The starting design was an 81-residue helical minibinder, modelled with its first and third helices against an anti-sigma factor antagonist from Nonomuraea. All structures and effects on binding described here were computed rather than measured.

Target sequence: MIVVTLSAHMTQRRNGLVLVLKGELDFSTTPRLLEAVSDALTGGTANLLIDAGGLTFCDSHGLEGLLEAQKRINRAGGSMELAHVHGRVRRVLDLSGLGRAFTIV

Starting binder sequence: SLLDAEILVEMVFVRVLFAVMKKYKKANGGKASYSPETKEKIYNEIKARMDEEYKNASPFERRVIERDLEKLARHLKTLPQ

Folding the sequences together gives this model.
Amino acid sequence: MIVVTLSAHMTQRRNGLVLVLKGELDFSTTPRLLEAVSDALTGGTANLLIDAGGLTFCDSHGLEGLLEAQKRINRAGGSMELAHVHGRVRRVLDLSGLGRAFTIV
Amino acid sequence: SLLDAEILVEMVFVRVLFAVMKKYKKANGGKASYSPETKEKIYNEIKARMDEEYKNASPFERRVIERDLEKLARHLKTLPQ
């Protein structure tokens, strides 16, 4: 039995490509986030909206993973936005001081 | 608040985790592939540093650290041997 603690699903929406995160974004699951971002970039995508509304847990390593994702997207000429930033994710951003590093919609 | 306390412990854990994992990866030629014995050393070193950071931990802080260490143990099992 394989337990998946982070689901990272790409979906096409009216305003572009969205990566929907569900579960826990932490030091053990950050590689899954970055794999999904790399796949999107290999497929030619430059702009990405990350929907954080399904995250039940996030730590500072997870936020550093999001920063790395943004860095990769920016290098490809695109931009990254975070959506549905609330609860724990918002508080981790506030306490870590990383909130201004992201475009939060 | 309990949420703030939890997040602060998590931030320390991540700092310790990064430092220790970077050390062992460097000592292993940049590869995150470890024997069971080395995985145990990694776990024990991280635990020891957290115990030192939180030698006067509240019961709540201890529970958070224990949860972090359980996640670490599971993660180490996923790494190549």

On binder helix 1, Leu3, Ile7 and Met11 lay along a helical stretch of the target comprising Arg88, Arg91, Val92, Leu95 and Ser96, while Asp4 and Glu6 formed salt bridges with target Arg91 and Arg88, respectively. Binder Glu10 rested on target Phe57, and binder Val14 on target Asp59 and His61. Phe27, in a target loop, was surrounded by binder Phe13 and Leu17 from helix 1 and Lys71, Leu72 and His75 from helix 3. Each mutant was built from and compared with the reference, meaning the best design up to that point.

## Mutant 1: Leu3Phe + Ile7Arg

Leu3Phe + Ile7Arg was predicted to be highly damaging and was not retained. Binder Leu3 had contacted target Arg88 and Arg91, and Ile7 had contacted target Arg91, Val92 and Leu95. The mutant could not be placed reliably. Arginine at position 7 would bring positive charge to a hydrophobic patch bordered by arginines, although the bulkier Phe3 may also have contributed.

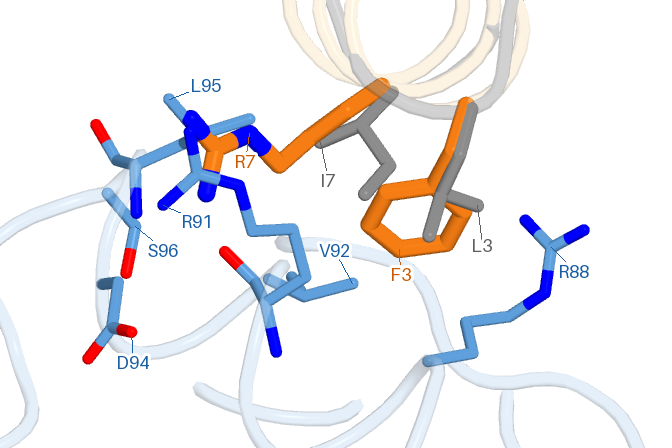
Leu3Phe + Ile7Arg on the reference pose, with old side chains in gray, new ones in orange and target residues, including Arg88, Arg91, Val92 and Leu95, in blue. Each close-up shows one of several predicted models, with close polar atoms joined by dashes; the text counts only contacts that most of the models share.

## Mutant 2: Glu10Lys + Met11Arg

Predicted affinity fell sharply with Glu10Lys + Met11Arg. Binder Glu10 had sat near the like-charged target Asp59, so a charge reversal might have seemed helpful, but no dependable binding mode emerged. Lysine may have been repelled by target Arg88, or Arg11 may have been a poor replacement for methionine against target Leu95 and Ser96.

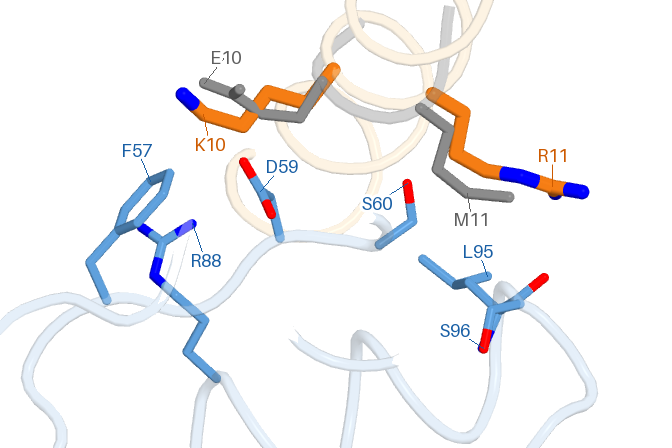
Glu10Lys + Met11Arg on the reference pose, with target Phe57, Asp59, Arg88, Leu95 and Ser96.

## Mutant 3: Ile7Glu + Lys71Arg

Ile7Glu + Lys71Arg greatly underperformed the reference in silico, and its position on the target was uncertain. Arginine preserved the charge with which binder Lys71 had paired with target Glu24 and Asp26. The carboxylate introduced beside target Val92 and Leu95 was therefore the likelier cause, though neither substitution was tested alone.

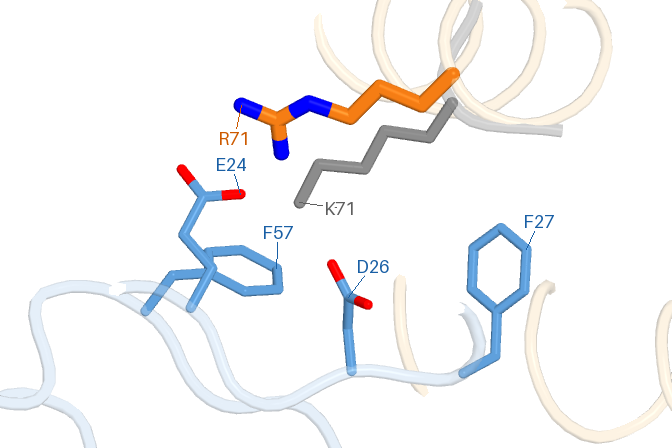
Lys71Arg on the reference pose, with target Glu24, Asp26, Phe27 and Phe57.

## Mutant 4: Val14Gln + Lys71Tyr

Val14Gln + Lys71Tyr was predicted to destabilize the complex severely, leaving no well-defined arrangement. Tyrosine could not reproduce the salt bridges from binder Lys71 to target Glu24 and Asp26, and glutamine put a longer, polar chain where valine had fitted against target Asp59 and His61. Either could have accounted for the loss.

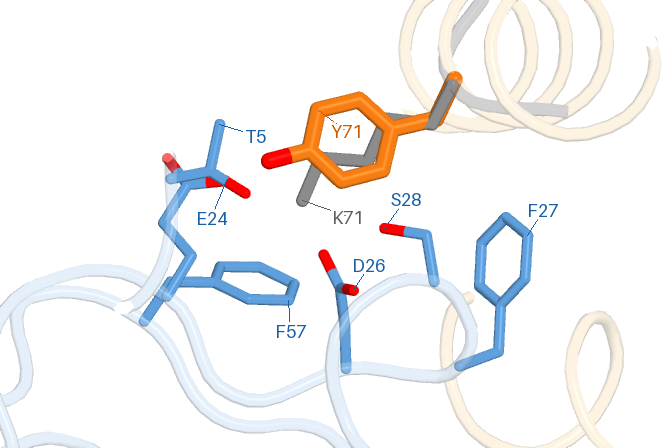
Lys71Tyr on the reference pose, with target Glu24, Asp26, Phe27 and Ser28.

## Mutant 5: Met11Val + Leu72Ile

For Met11Val + Leu72Ile, predicted affinity was much lower. The binder adopted a different pose: its residue 11 moved from target Leu95 and Ser96 to Glu64, and its residue 72 left target Phe27 and only grazed Leu95. Both replacements were hydrophobic but β-branched, suggesting that shape or helix propensity mattered at one or both sites.

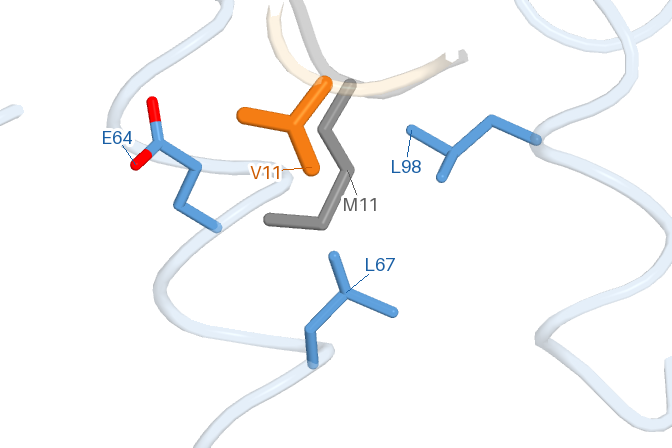
Met11Val with target Glu64, Leu67 and Leu98, the reference binder being superimposed on the mutant's pose.

## Mutant 6: Met11Ala + His75Ile

A large drop in predicted affinity followed Met11Ala + His75Ile, for which no trustworthy pose was obtained. Alanine presumably lacked the reach of binder Met11 toward target Leu95 and Ser96, while isoleucine removed the ring that had lain against target Phe27 and Ser28. The two effects could not be separated.

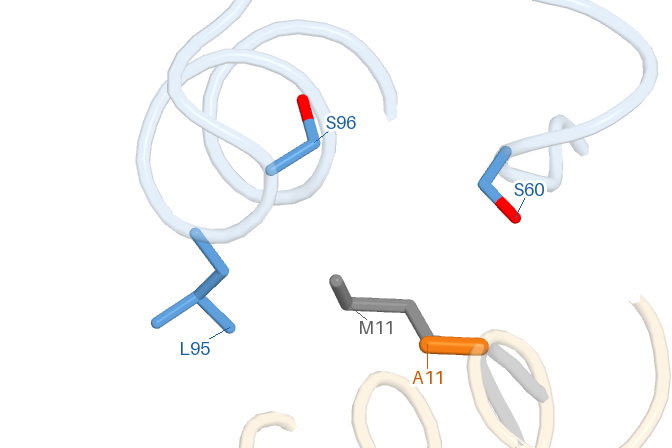
Met11Ala on the reference pose, with target Ser60, Leu95 and Ser96.

## Mutant 7: Glu6Ala + Ile7Arg

Glu6Ala + Ile7Arg was predicted to be very damaging and did not dock convincingly. It removed the acid that had paired with target Arg88 and placed a cation near target Arg91, Val92 and Leu95. Both changes made the binder less complementary in charge to this basic stretch, a plausible reason for the result.

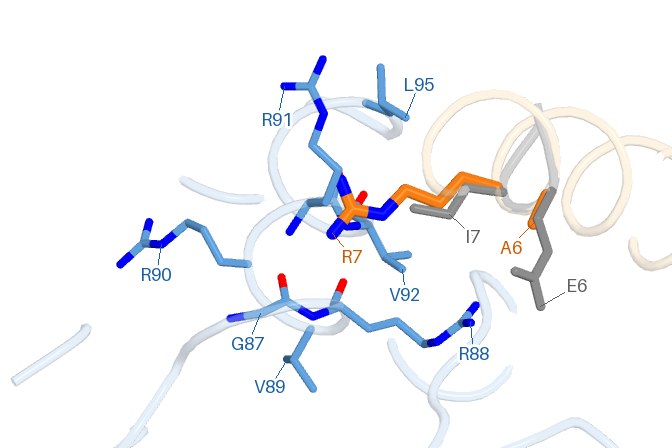
Glu6Ala + Ile7Arg on the reference pose, with target Arg88, Arg91, Val92 and Leu95.

## Mutant 8: Ile7Leu + Leu17Ile

In silico, Ile7Leu + Leu17Ile underperformed by a wide margin. Binder Ile7 had fitted against target Arg91, Val92 and Leu95, and Leu17 against target Phe27, but the mutant's contacts could not be assigned reliably. Since each substitution merely exchanged isomers, side-chain branching appeared to matter at one position at least.

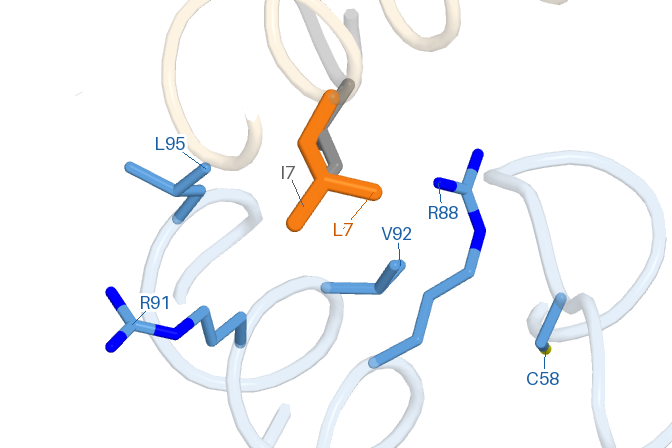
Ile7Leu with target Arg88, Arg91, Val92 and Leu95.

## Mutant 9: Ile7Ala

With Ile7Ala alone, predicted affinity fell steeply and the pose became uncertain. Shortening the side chain probably left target Val92, Leu95 and the aliphatic part of Arg91 uncovered. This mutant isolated the importance of binder Ile7, consistent with the paired mutants carrying arginine, glutamate or leucine there.

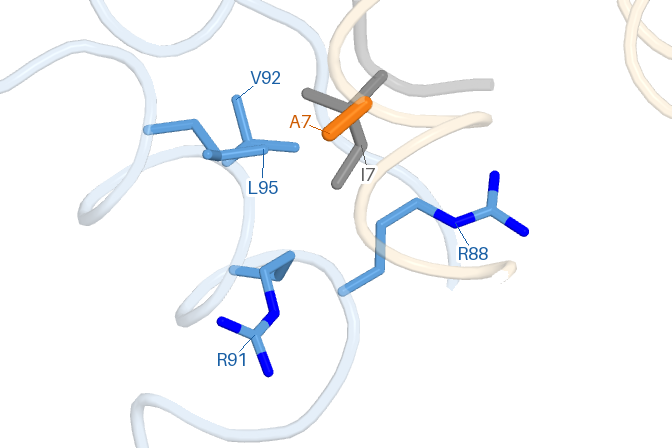
Ile7Ala with target Arg88, Arg91, Val92 and Leu95.

## Mutant 10: Glu10Tyr + Val14His

Strong destabilization of the complex was predicted for Glu10Tyr + Val14His. The original binder residues had lain against target Phe57, Asp59 and His61. Two aromatic rings may have crowded this part of the interface, but without a reliable model of the mutant this remained conjecture.

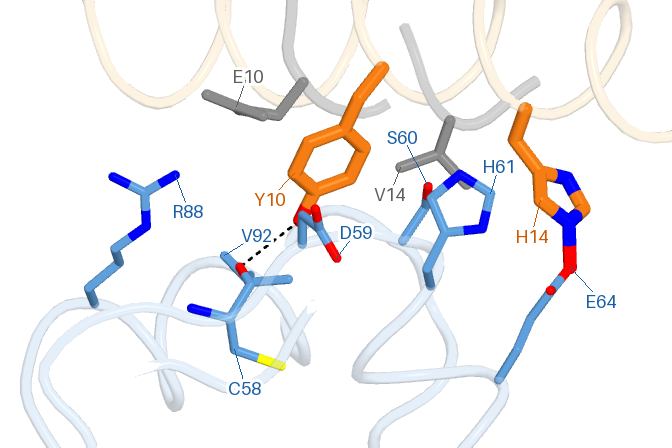
Glu10Tyr + Val14His with target Asp59, Ser60, His61, Glu64 and Arg88.

## Mutant 11: Leu8Arg

Leu8Arg had far lower predicted affinity, so the starting design remained the reference. Neither leucine nor arginine at binder position 8 touched the target consistently, although binder Met11 lost its contact with target Ser96. The contacts did not explain so large an effect; a disturbance of the binder's own packing was one possibility.

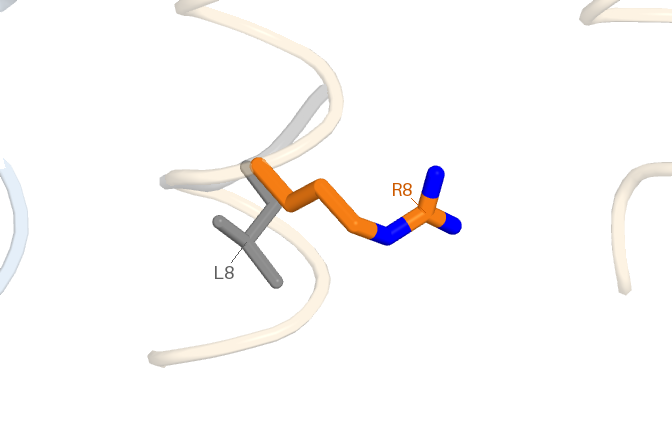
Leu8Arg, with no target residue near enough to be drawn.

## Mutant 12: Leu17Tyr + Phe18Arg

Leu17Tyr + Phe18Arg was predicted to be advantageous and became the reference. Binder Tyr17 kept the contact that leucine had made with target Phe27. Whereas Phe18 had no persistent partner on the target, Arg18 lay against target His61 and formed a salt bridge with Glu64. This extension of the interface plausibly helped, as might aromatic packing by Tyr17, but neither could be credited alone.

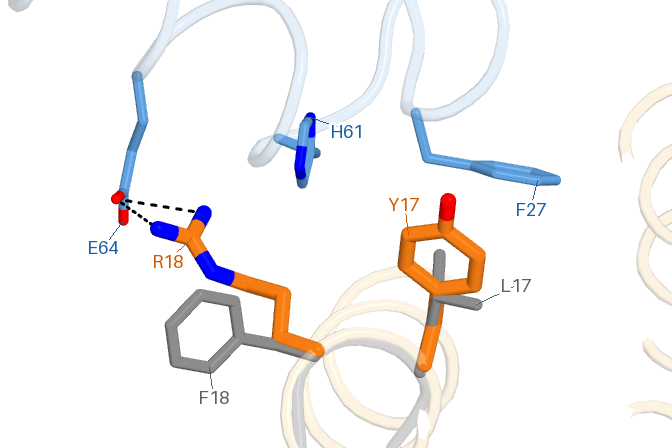
Leu17Tyr + Phe18Arg with target Phe27, His61 and Glu64.

## Mutant 13: Asp68Arg

Predicted affinity rose with Asp68Arg, which was carried forward alongside Tyr17 and Arg18. On binder helix 3, Asp68 had only brushed target Phe27, whereas Arg68 formed a salt bridge with target Asp26 and rested on Phe57. A long cationic chain probably suited these acidic loops better than a short acid. Elsewhere, binder Arg18 gained a hydrogen bond to target His61, and binder Arg67 no longer sat close to the like-charged target Arg88.

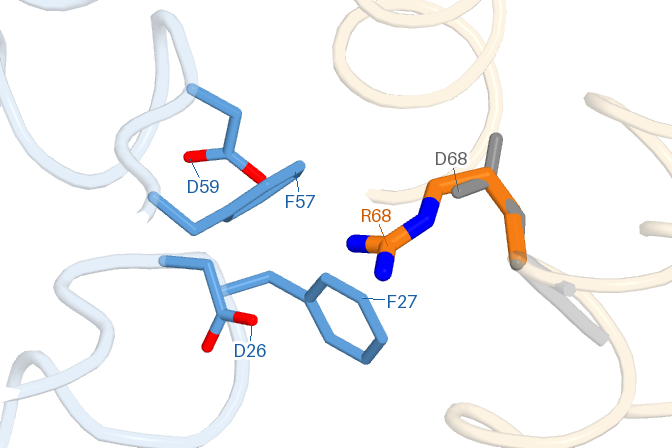
Asp68Arg with target Asp26, Phe27, Phe57 and Asp59.

## Mutant 14: Asp4Tyr

Asp4Tyr underperformed the new reference in silico and was not kept. Binder Tyr4 still contacted target Leu95, but the salt bridge to target Arg91 was gone. Charge pairing thus seemed more valuable here than a larger nonpolar surface.

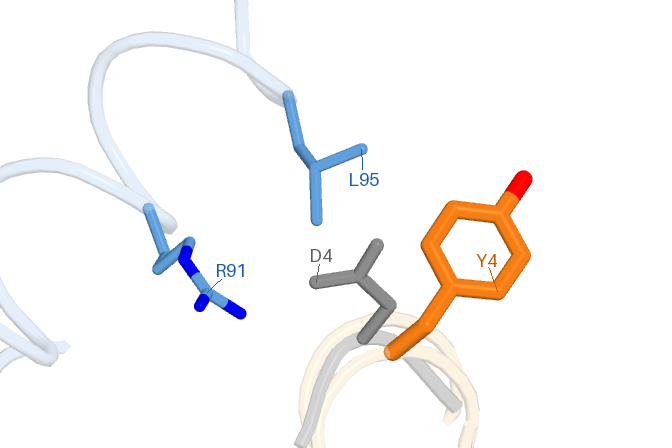
Asp4Tyr with target Arg91 and Leu95.

## Mutant 15: Leu72Lys

Leu72Lys was predicted to destabilize the complex, leaving the reference unchanged. Lysine maintained contact with target Phe27, and binder Tyr17 gained a hydrogen bond to target His61, but binder Phe13 no longer touched Phe27. A charged group may have loosened the hydrophobic cluster around that ring.

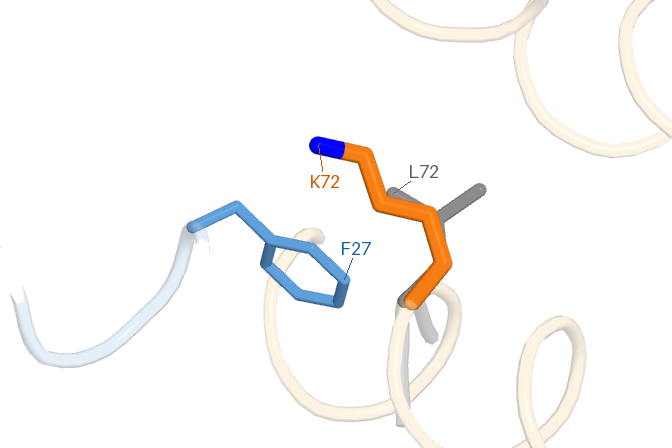
Leu72Lys with target Phe27.

## Mutant 16: Lys71Phe

Predicted affinity was lower for Lys71Phe, which was also set aside. Binder Phe71 lay against target Asp26, Phe27 and Ser28 but could not replace the salt bridges to Glu24 and Asp26. The bridge from binder Arg68 to target Asp26 also disappeared, as did the contact of binder Tyr17 with target His61. The acidic loop appeared to favor a cation over an aromatic ring, in keeping with the mutant containing Lys71Tyr.

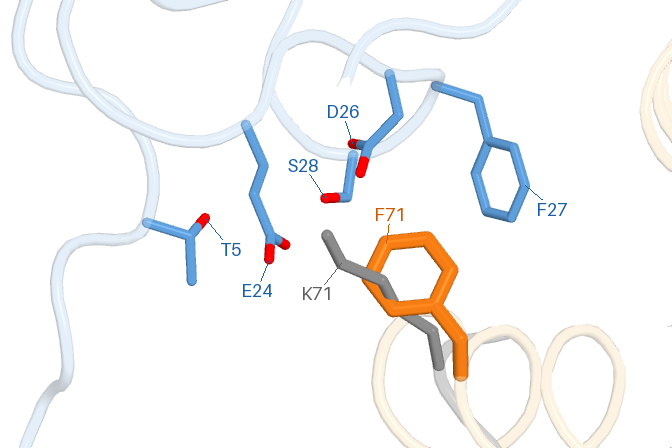
Lys71Phe with target Glu24, Asp26, Phe27 and Ser28.

## Mutant 17: Glu6Asp + Leu72Val

Glu6Asp + Leu72Val was predicted to be severely damaging and was not retained. Both shorter side chains kept their target partners, Asp6 pairing with Arg88 and Val72 touching Phe27. However, binder Phe13 lost target Phe27, and binder Arg68 lost its bridge to target Asp26. The same Phe13 loss with Leu72Lys suggested that Leu72 supported neighboring contacts, although a contribution from Glu6Asp could not be excluded.

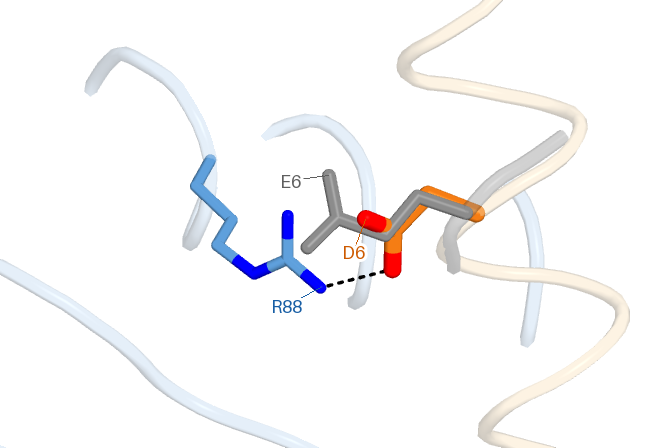
Glu6Asp with target Arg88.

## Final design and interface preferences

The best design carried Leu17Tyr + Phe18Arg + Asp68Arg. It greatly outperformed the starting design in silico, and its interface was modelled with confidence.

Final binder sequence: SLLDAEILVEMVFVRVYRAVMKKYKKANGGKASYSPETKEKIYNEIKARMDEEYKNASPFERRVIERRLEKLARHLKTLPQ

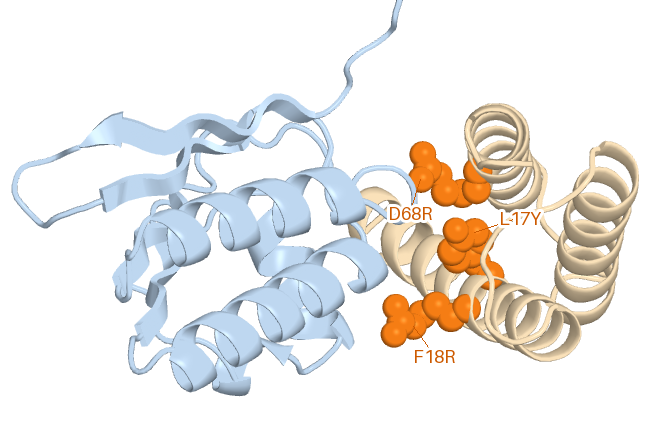
The final complex, with the target in pale blue, the binder in pale orange and the side chains changed by Leu17Tyr + Phe18Arg + Asp68Arg as orange spheres.

Against the target's basic helix, the predictions favored hydrophobic side chains flanked by acids. Binder Ile7 covered target Val92 and Leu95, with Leu3 and Met11 to either side. In the final model, binder Asp4 paired with target Arg91, and binder Glu6 and Glu10 with target Arg88. Around target His61, the favored combination was a compact Val14, an aromatic Tyr17 and a hydrogen-bonding Arg18, whose earlier salt bridge to target Glu64 was not among the final contacts.

At the target's acidic loop, the predictions favored long cations, with binder Arg68 pairing with target Asp26 and binder Lys71 with target Glu24 and Asp26. Beside them, binder Phe13, Tyr17, Leu72 and His75 enclosed target Phe27.

Single substitutions argued against shortening binder Ile7, replacing Asp4 or Lys71 with an aromatic residue, and placing positive charge at Leu8 or Leu72. Paired substitutions suggested, less directly, avoiding charge at binder positions 7 and 11, larger side chains at position 14, and even conservative changes of length or branching among the hydrophobic interface residues.